The starting design is a 63-residue minibinder whose two helices lie against a largely helical, hydrophobic surface of its target, a DUF4047 domain-containing protein from Bacillaceae.

Target sequence: MEISRKEKFSAKKKAKKWPKIVLASTLALGVGSTSVFAAKPELANYLYNQIMSFTYKPDIDKALQDEEKSLLKDLSKNISAIFSSAEKELEAEKQKIIKDKKTELRNHYNEEMAEVTKRKAEALNQKKDQMNADAAATTTEIKADITKQIEDELAKNKNSQ

Starting binder: DDELKEIIEMAIKIAEAFLKFVEYLIKREEKKGDNPEITSDLKFFASYLKQNIRDLKQILKAL

Predicted structure:
Amino acid sequence: MEISRKEKFSAKKKAKKWPKIVLASTLALGVGSTSVFAAKPELANYLYNQIMSFTYKPDIDKALQDEEKSLLKDLSKNISAIFSSAEKELEAEKQKIIKDKKTELRNHYNEEMAEVTKRKAEALNQKKDQMNADAAATTTEIKADITKQIEDELAKNKNSQ
Amino acid sequence: DDELKEIIEMAIKIAEAFLKFVEYLIKREEKKGDNPEITSDLKFFASYLKQNIRDLKQILKAL
């Protein structure tokens, strides 16, 4: 008894274990459970009532093994902390997941933007080359036209011919 | 780490116990036949718990 009580007091003094149980219960319910219960409040009420009355229903006792009963009794004792404050724990875990995913997306975005920047620089260089080639060709054409106009005028004035 | 593994292992045990409880409730409500909407909701929730347990087990193996 005292060793068992010492272990229970160690669990209390090991306050990290009690937060671990709350966090583990939150993970057991999963991130989506708040959405399910918000969409189906009668399900949430039903489950809450069944869990809270668990120890007073001998037919449920027959259906579960001793370890499962112990785990469900722990859950029922923490139901307010799990359901009413589960939103806080799930929100904290959600923010952690969001931050990790944002970092992952930022890295991917940076990789994509580096490729886009590279392709834009390549396209701009190709366009600059084309513009320079077009300008050179236009200049050549204009010079040739001017030369031809001068030659044509000179030939007209000679009249010879 | 090891602390995260311990938490996930505990979460799996709690979720499996909860699933058994929900499955018992489904069987009980099917026998009564009084509330098919609750029975359907319980089945949906059991399926959700099964997927969450699978996800937790995958995370545990990756650690």

Binder helix 1 runs along the target's Lys20 to Leu29, then sets Phe18 and Phe21 against a patch around the target's Ile51 and Leu72. Helix 2 covers the target's Phe37, Leu43, Tyr46 and Leu47 and hydrogen bonds to its backbone between Leu27 and Ser33.

All structures and binding effects described here are model predictions, not experimental findings. Each design is built on and compared with the baseline, meaning the best design so far.

## Positions 13 and 42

What happens when the binder takes Lys13Asn in helix 1 and Leu42Met in helix 2? The pair is predicted to be neutral, and the baseline stays.

Asn13 gives up a salt bridge to the target's Glu67 and only grazes its Leu71. Leu42 rests against the target's Leu43, Tyr46 and Leu47, while methionine keeps just Tyr46. The salt bridge appears dispensable, and another hydrophobic side chain seems acceptable at position 42.

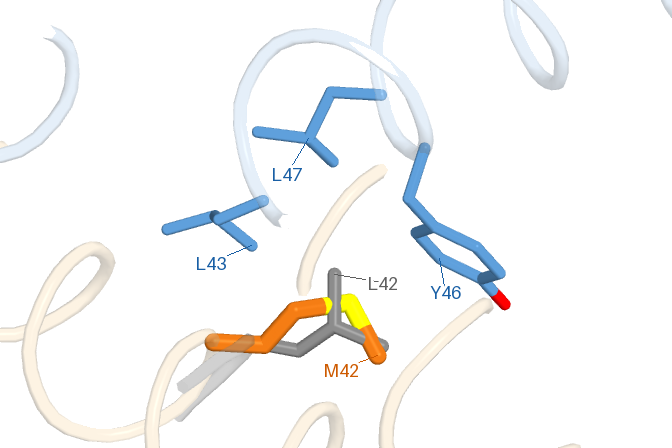
Leu42Met beside the target's Leu43, Tyr46 and Leu47, with the old side chain in gray, the new one in orange and target residues in blue. These views use one predicted model apiece and draw its polar contacts as dashes; the discussion ignores those that don't recur across predictions.

## Leucine at position 38

Does Ile38Leu, in binder helix 2, make a difference? The design ranks about the same and is set aside. Both isomers lean on the target's Tyr46, so moving the side chain's branch point leaves a similar hydrophobic contact.

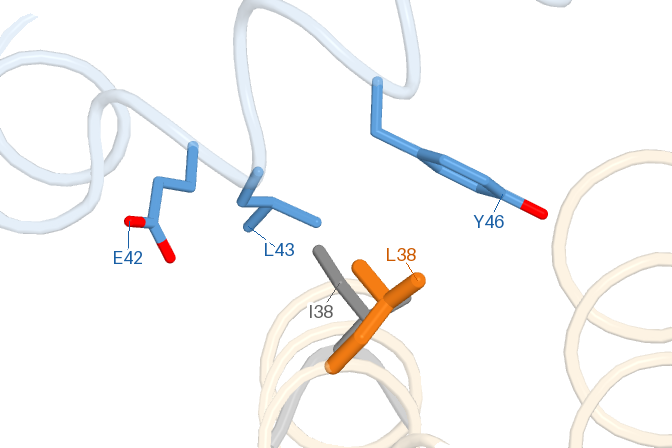
Ile38Leu with the target's Glu42, Leu43 and Tyr46.

## Positions 14 and 38

What if Ile38Leu comes together with Ile14Met in helix 1? This design ranks better and becomes the baseline, carrying both mutations forward.

Like isoleucine, Met14 touches the target's Ala24 and Leu71, but it trades Ala28 for Ser25 and Asp74. Leu38 now reaches the target's Leu43 as well as Tyr46, and the binder's Lys20 picks up the target's Leu64. Since Ile38Leu alone is neutral, methionine is the likelier cause, perhaps because its flexible chain fits better between two target helices. The mutations could also be cooperating.

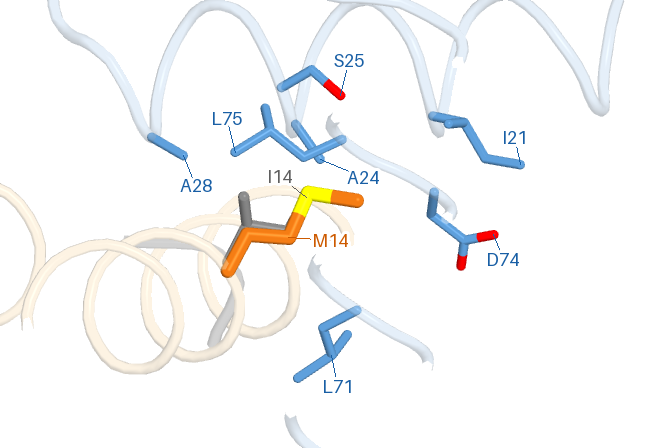
Ile14Met among the target's Ala24, Ser25, Ala28, Leu71 and Asp74.

## Positions 14 and 17

How does helix 1 respond to Met14Ile combined with Ala17Ile? The model finds this binder less likely to bind, so neither mutation is kept.

Ile14 contacts the target's Ala24, Ala28 and Leu75, letting go of Ser25, Leu71 and Asp74. Ala17 nestles against the target's Glu68, Leu71 and Leu72, whereas the larger isoleucine finds no lasting partner. The binder's Phe18, Lys20 and Leu42 also lose contacts. Crowding at position 17 is plausible, but removing Met14 could itself explain the drop.

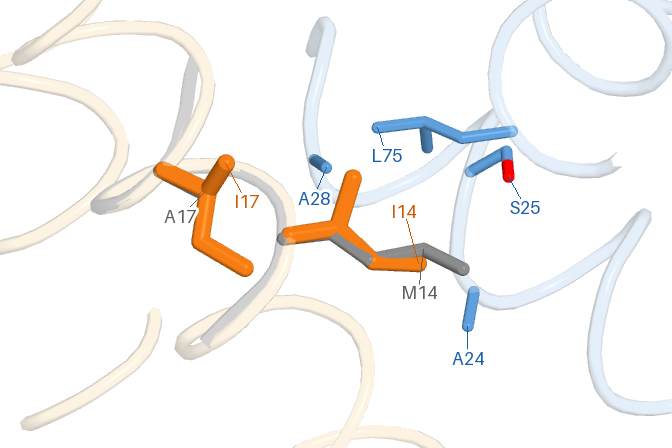
Met14Ile and Ala17Ile near the target's Ala24, Ser25, Ala28 and Leu75, with the old binder laid onto the new pose.

## Valine at position 52

What does Asn52Val do in binder helix 2? Its predicted effect is neutral, and asparagine stays. Asn52 hydrogen bonds to the backbone of the target's Leu27 and Ala28. Valine's side chain cannot do that and sits against the target's Gly30 instead. Those bonds may bring little net gain, since a polar group must shed water to form them.

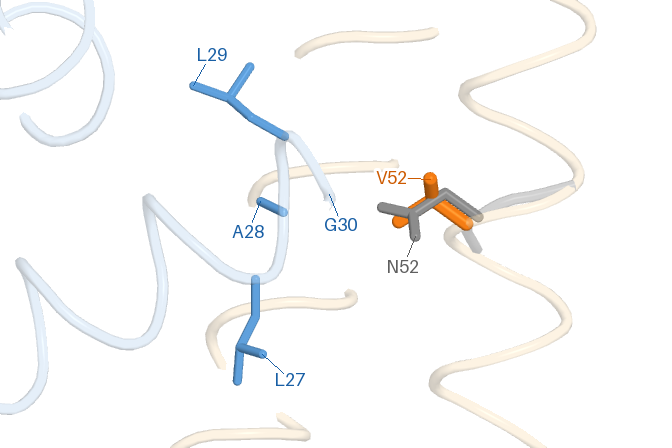
Asn52Val alongside the target's Leu27, Ala28, Leu29 and Gly30.

## Lysine at position 37

And a charge reversal in helix 2, Glu37Lys? It is predicted to boost binding and joins the baseline.

Glu37 has no steady contact with the target, and Lys37 merely brushes the target's Glu42, so direct contacts explain little. Electrostatics is a reasonable guess: charges act at a distance, and the swap would turn repulsion from that glutamate into attraction.

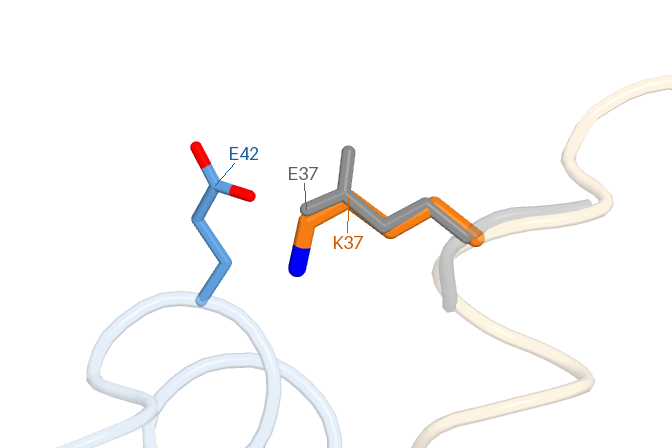
Glu37Lys and the target's Glu42.

## Methionine at position 28

How does Arg28Met, late in binder helix 1, fare? It ranks better, and the baseline now includes it.

Arg28 hydrogen bonds to the target's Tyr46 and Gln50, but also holds its positive charge close to the target's Lys57. Methionine only skims Tyr46 and Gln50, while the binder's Tyr24 gains a contact with that lysine. Relief from charge repulsion seems to outweigh the lost hydrogen bonds.

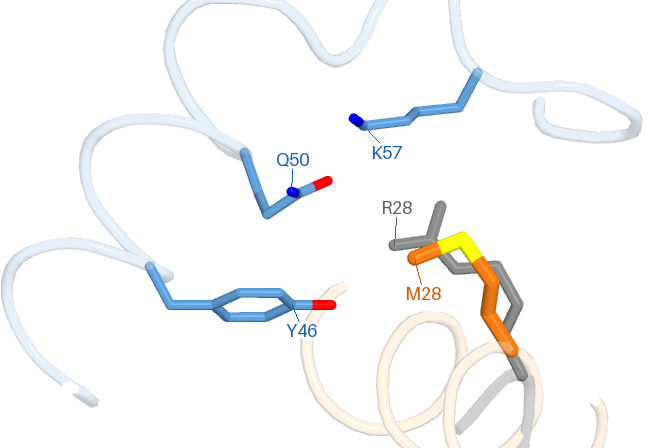
Arg28Met with the target's Tyr46, Gln50 and Lys57.

## Glutamate at position 11

What comes of Ala11Glu in helix 1? The mutation is predicted to be strongly deleterious and is dropped.

Ala11 tucks against the target's Ala24 and Leu27, whereas glutamate meets its Ser25. The binder's Glu3, Glu6 and Ile7 all lose interactions with the target's Lys20, including a salt bridge. A larger, charged group probably cannot settle in this snug nonpolar spot and displaces the start of the helix.

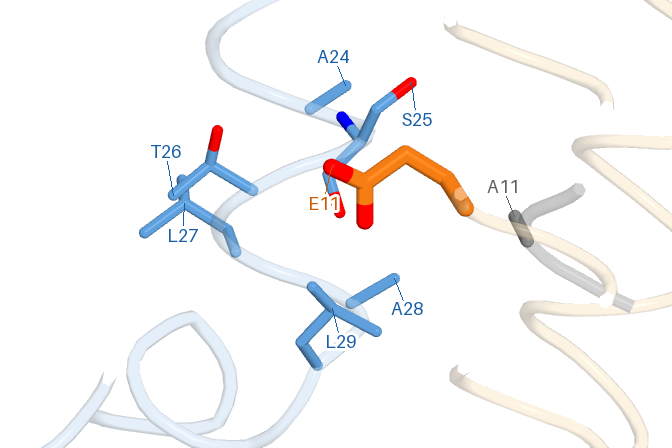
Ala11Glu against the target stretch from Ala24 to Leu29.

## Tryptophan at position 11

What about Ala11Trp at the same binder position? The design ranks far worse, so alanine remains.

Tryptophan touches the target's Leu27 and Ala28 but leaves Ala24. The binder's Ile7 also parts from that alanine, and both it and Glu3 lose the target's Lys20. With a charged and an aromatic replacement both costly, size looks like the shared problem.

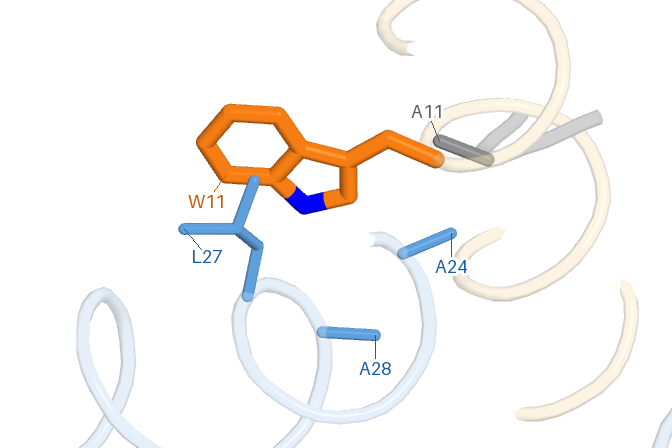
Ala11Trp beside the target's Ala24, Leu27 and Ala28.

## Positions 41 and 52

Where does Asp41Tyr plus Asn52Val, both in helix 2, leave the binder? By the model it is much less likely to bind, and the baseline holds.

Tyr41 still lies against the target's Lys40 and Leu43 but lacks aspartate's salt bridge to Lys40, and the binder's Phe44 loses that lysine too. Val52 replaces backbone hydrogen bonds with faint contacts along the target's Leu27 to Gly30. Asn52Val alone is neutral on an earlier baseline, so suspicion falls on Asp41Tyr, although a combined effect is possible.

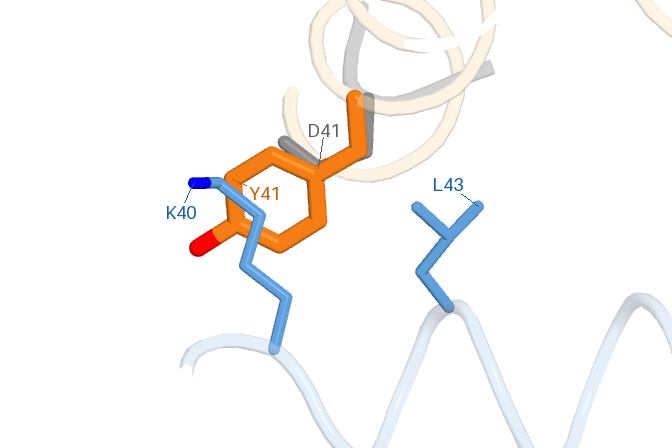
Asp41Tyr with the target's Lys40 and Leu43.

## Valine at position 48

Does swapping a ring for a short branch in helix 2, Tyr48Val, change the prediction? The ranking hardly moves, and the mutation is not adopted.

Tyr48 hydrogen bonds to the backbone of the target's Leu29, Gly30, Gly32 and Ser33. Valine simply touches the target's Gly32 and Val36. Meanwhile the binder's Phe45 gains contacts with the target's Ser33 and Val36, which may compensate.

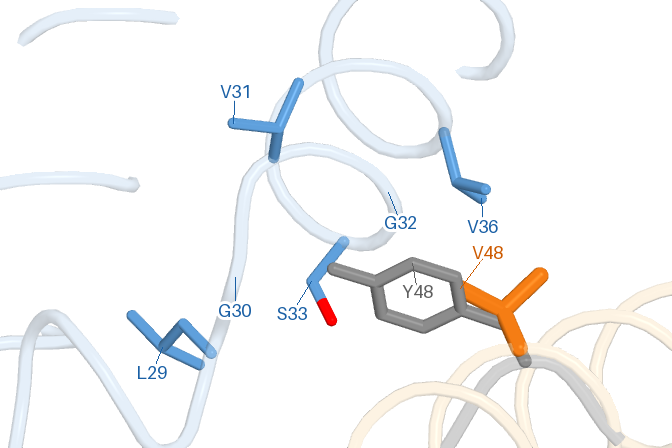
Tyr48Val near the target's Leu29 to Ser33 and Val36.

## Positions 11 and 15

What if Ala11Trp is paired with Ala15Val, one turn along helix 1? Predicted binding diminishes sharply, and both mutations are discarded.

In the baseline, these alanines face the target's Ala24, Leu27 and Ala28. The model cannot place the new binder reliably, so there are no new contacts to interpret. Ala11Trp is very costly alone, which leaves the role of Ala15Val unknown.

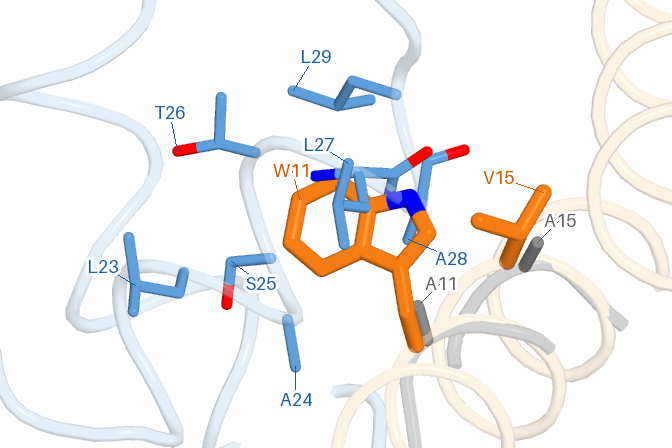
Ala11Trp and Ala15Val laid onto the earlier design's pose, beside the target's Leu23 to Leu29.

## Leucine at position 7

How does Ile7Leu, early in helix 1, compare? It ranks level with the baseline, which keeps isoleucine. Leucine retains the target's Lys20, Leu23 and Ala24 and adds Leu27, while the binder's Glu3 slips away from that lysine. Either isomer appears to suit this mostly nonpolar surface.

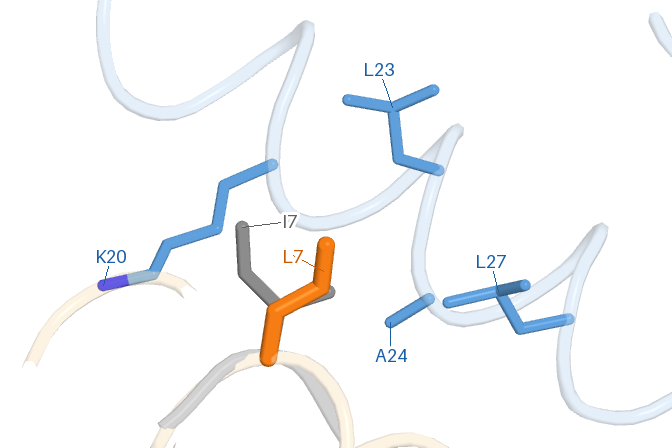
Ile7Leu with the target's Lys20, Leu23, Ala24 and Leu27, the old binder laid onto the new pose.

## Aspartate at position 42

What is the effect of Leu42Asp in binder helix 2? It is predicted to be highly deleterious, and leucine stays.

Leu42 nests among the target's Leu43, Tyr46 and Leu47, but with aspartate the model finds no dependable binding arrangement. Burying a short, charged side chain here would strip away its water without offering an opposite charge. Given the earlier tolerance of methionine, hydrophobic character is probably what this position needs.

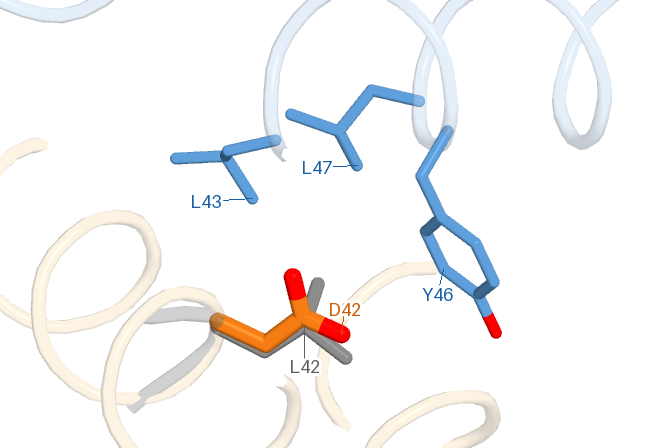
Leu42Asp laid onto the earlier design's pose, with the target's Leu43, Tyr46 and Leu47.

## Isoleucine at position 22

Does one more carbon in helix 1, through Val22Ile, matter? The prediction is neutral, leaving the baseline unchanged. Valine scarcely reaches the target's Leu47 and isoleucine makes fuller contact, but the added packing is apparently too modest to register.

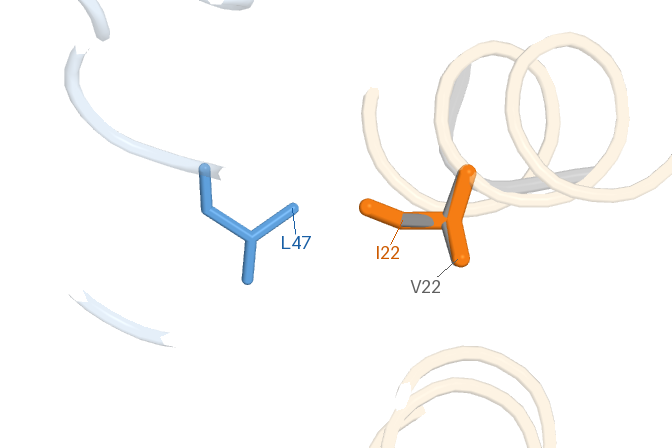
Val22Ile next to the target's Leu47.

## Glutamine at position 45

How does the binder do with Phe45Gln in helix 2? It ranks far worse, and phenylalanine is retained.

Phe45 spans the target's Phe37 and Leu47, while glutamine keeps only Phe37. The binder's Tyr24, Glu29 and Leu38 lose interactions as well. A polar amide is likely a poor substitute for an aromatic ring in this greasy patch.

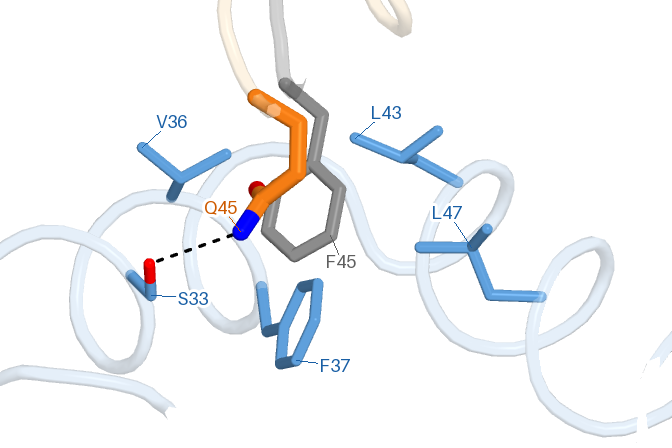
Phe45Gln among the target's Ser33, Val36, Phe37, Leu43 and Leu47.

## The final design and what the target wants

The best design carries Ile14Met, Arg28Met, Glu37Lys and Ile38Leu. It ranks far better than the start, and the model is confident in its interface.

Final binder: DDELKEIIEMAIKMAEAFLKFVEYLIKMEEKKGDNPKLTSDLKFFASYLKQNIRDLKQILKAL

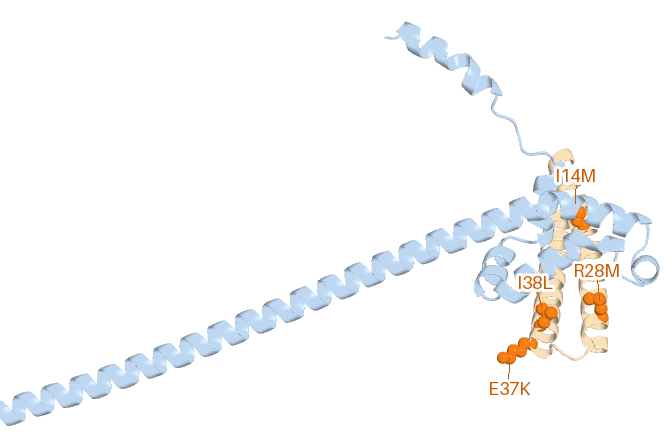
The whole final complex, with the target in pale blue, the binder in pale orange and side chains that differ from the start as orange spheres.

The predictions favor a hydrophobic center, with the binder's Phe45 and a nonpolar residue at position 42 covering the target's Phe37, Leu43, Tyr46 and Leu47. The binder's Phe18 and Phe21 also pack extensively, though neither is varied here. Along helix 1, the model prefers a small alanine at position 11 and, alongside Leu38, a flexible methionine at 14. Keeping alanine at 15 and 17 is prudent, though the evidence comes only from paired mutations.

Around that center, the predictions favor charges that suit their neighbors: lysine at binder position 37 near the target's Glu42, uncharged methionine at 28 near its Lys57, and probably aspartate at 41 facing its Lys40. Binder positions 7 and 22 accept conservative swaps, and the hydrogen bonds from Tyr48 or Asn52 can each be given up with little predicted change. The things to avoid are bulk at position 11, a charge at 42, a polar side chain at 45, and like charges facing each other across the interface.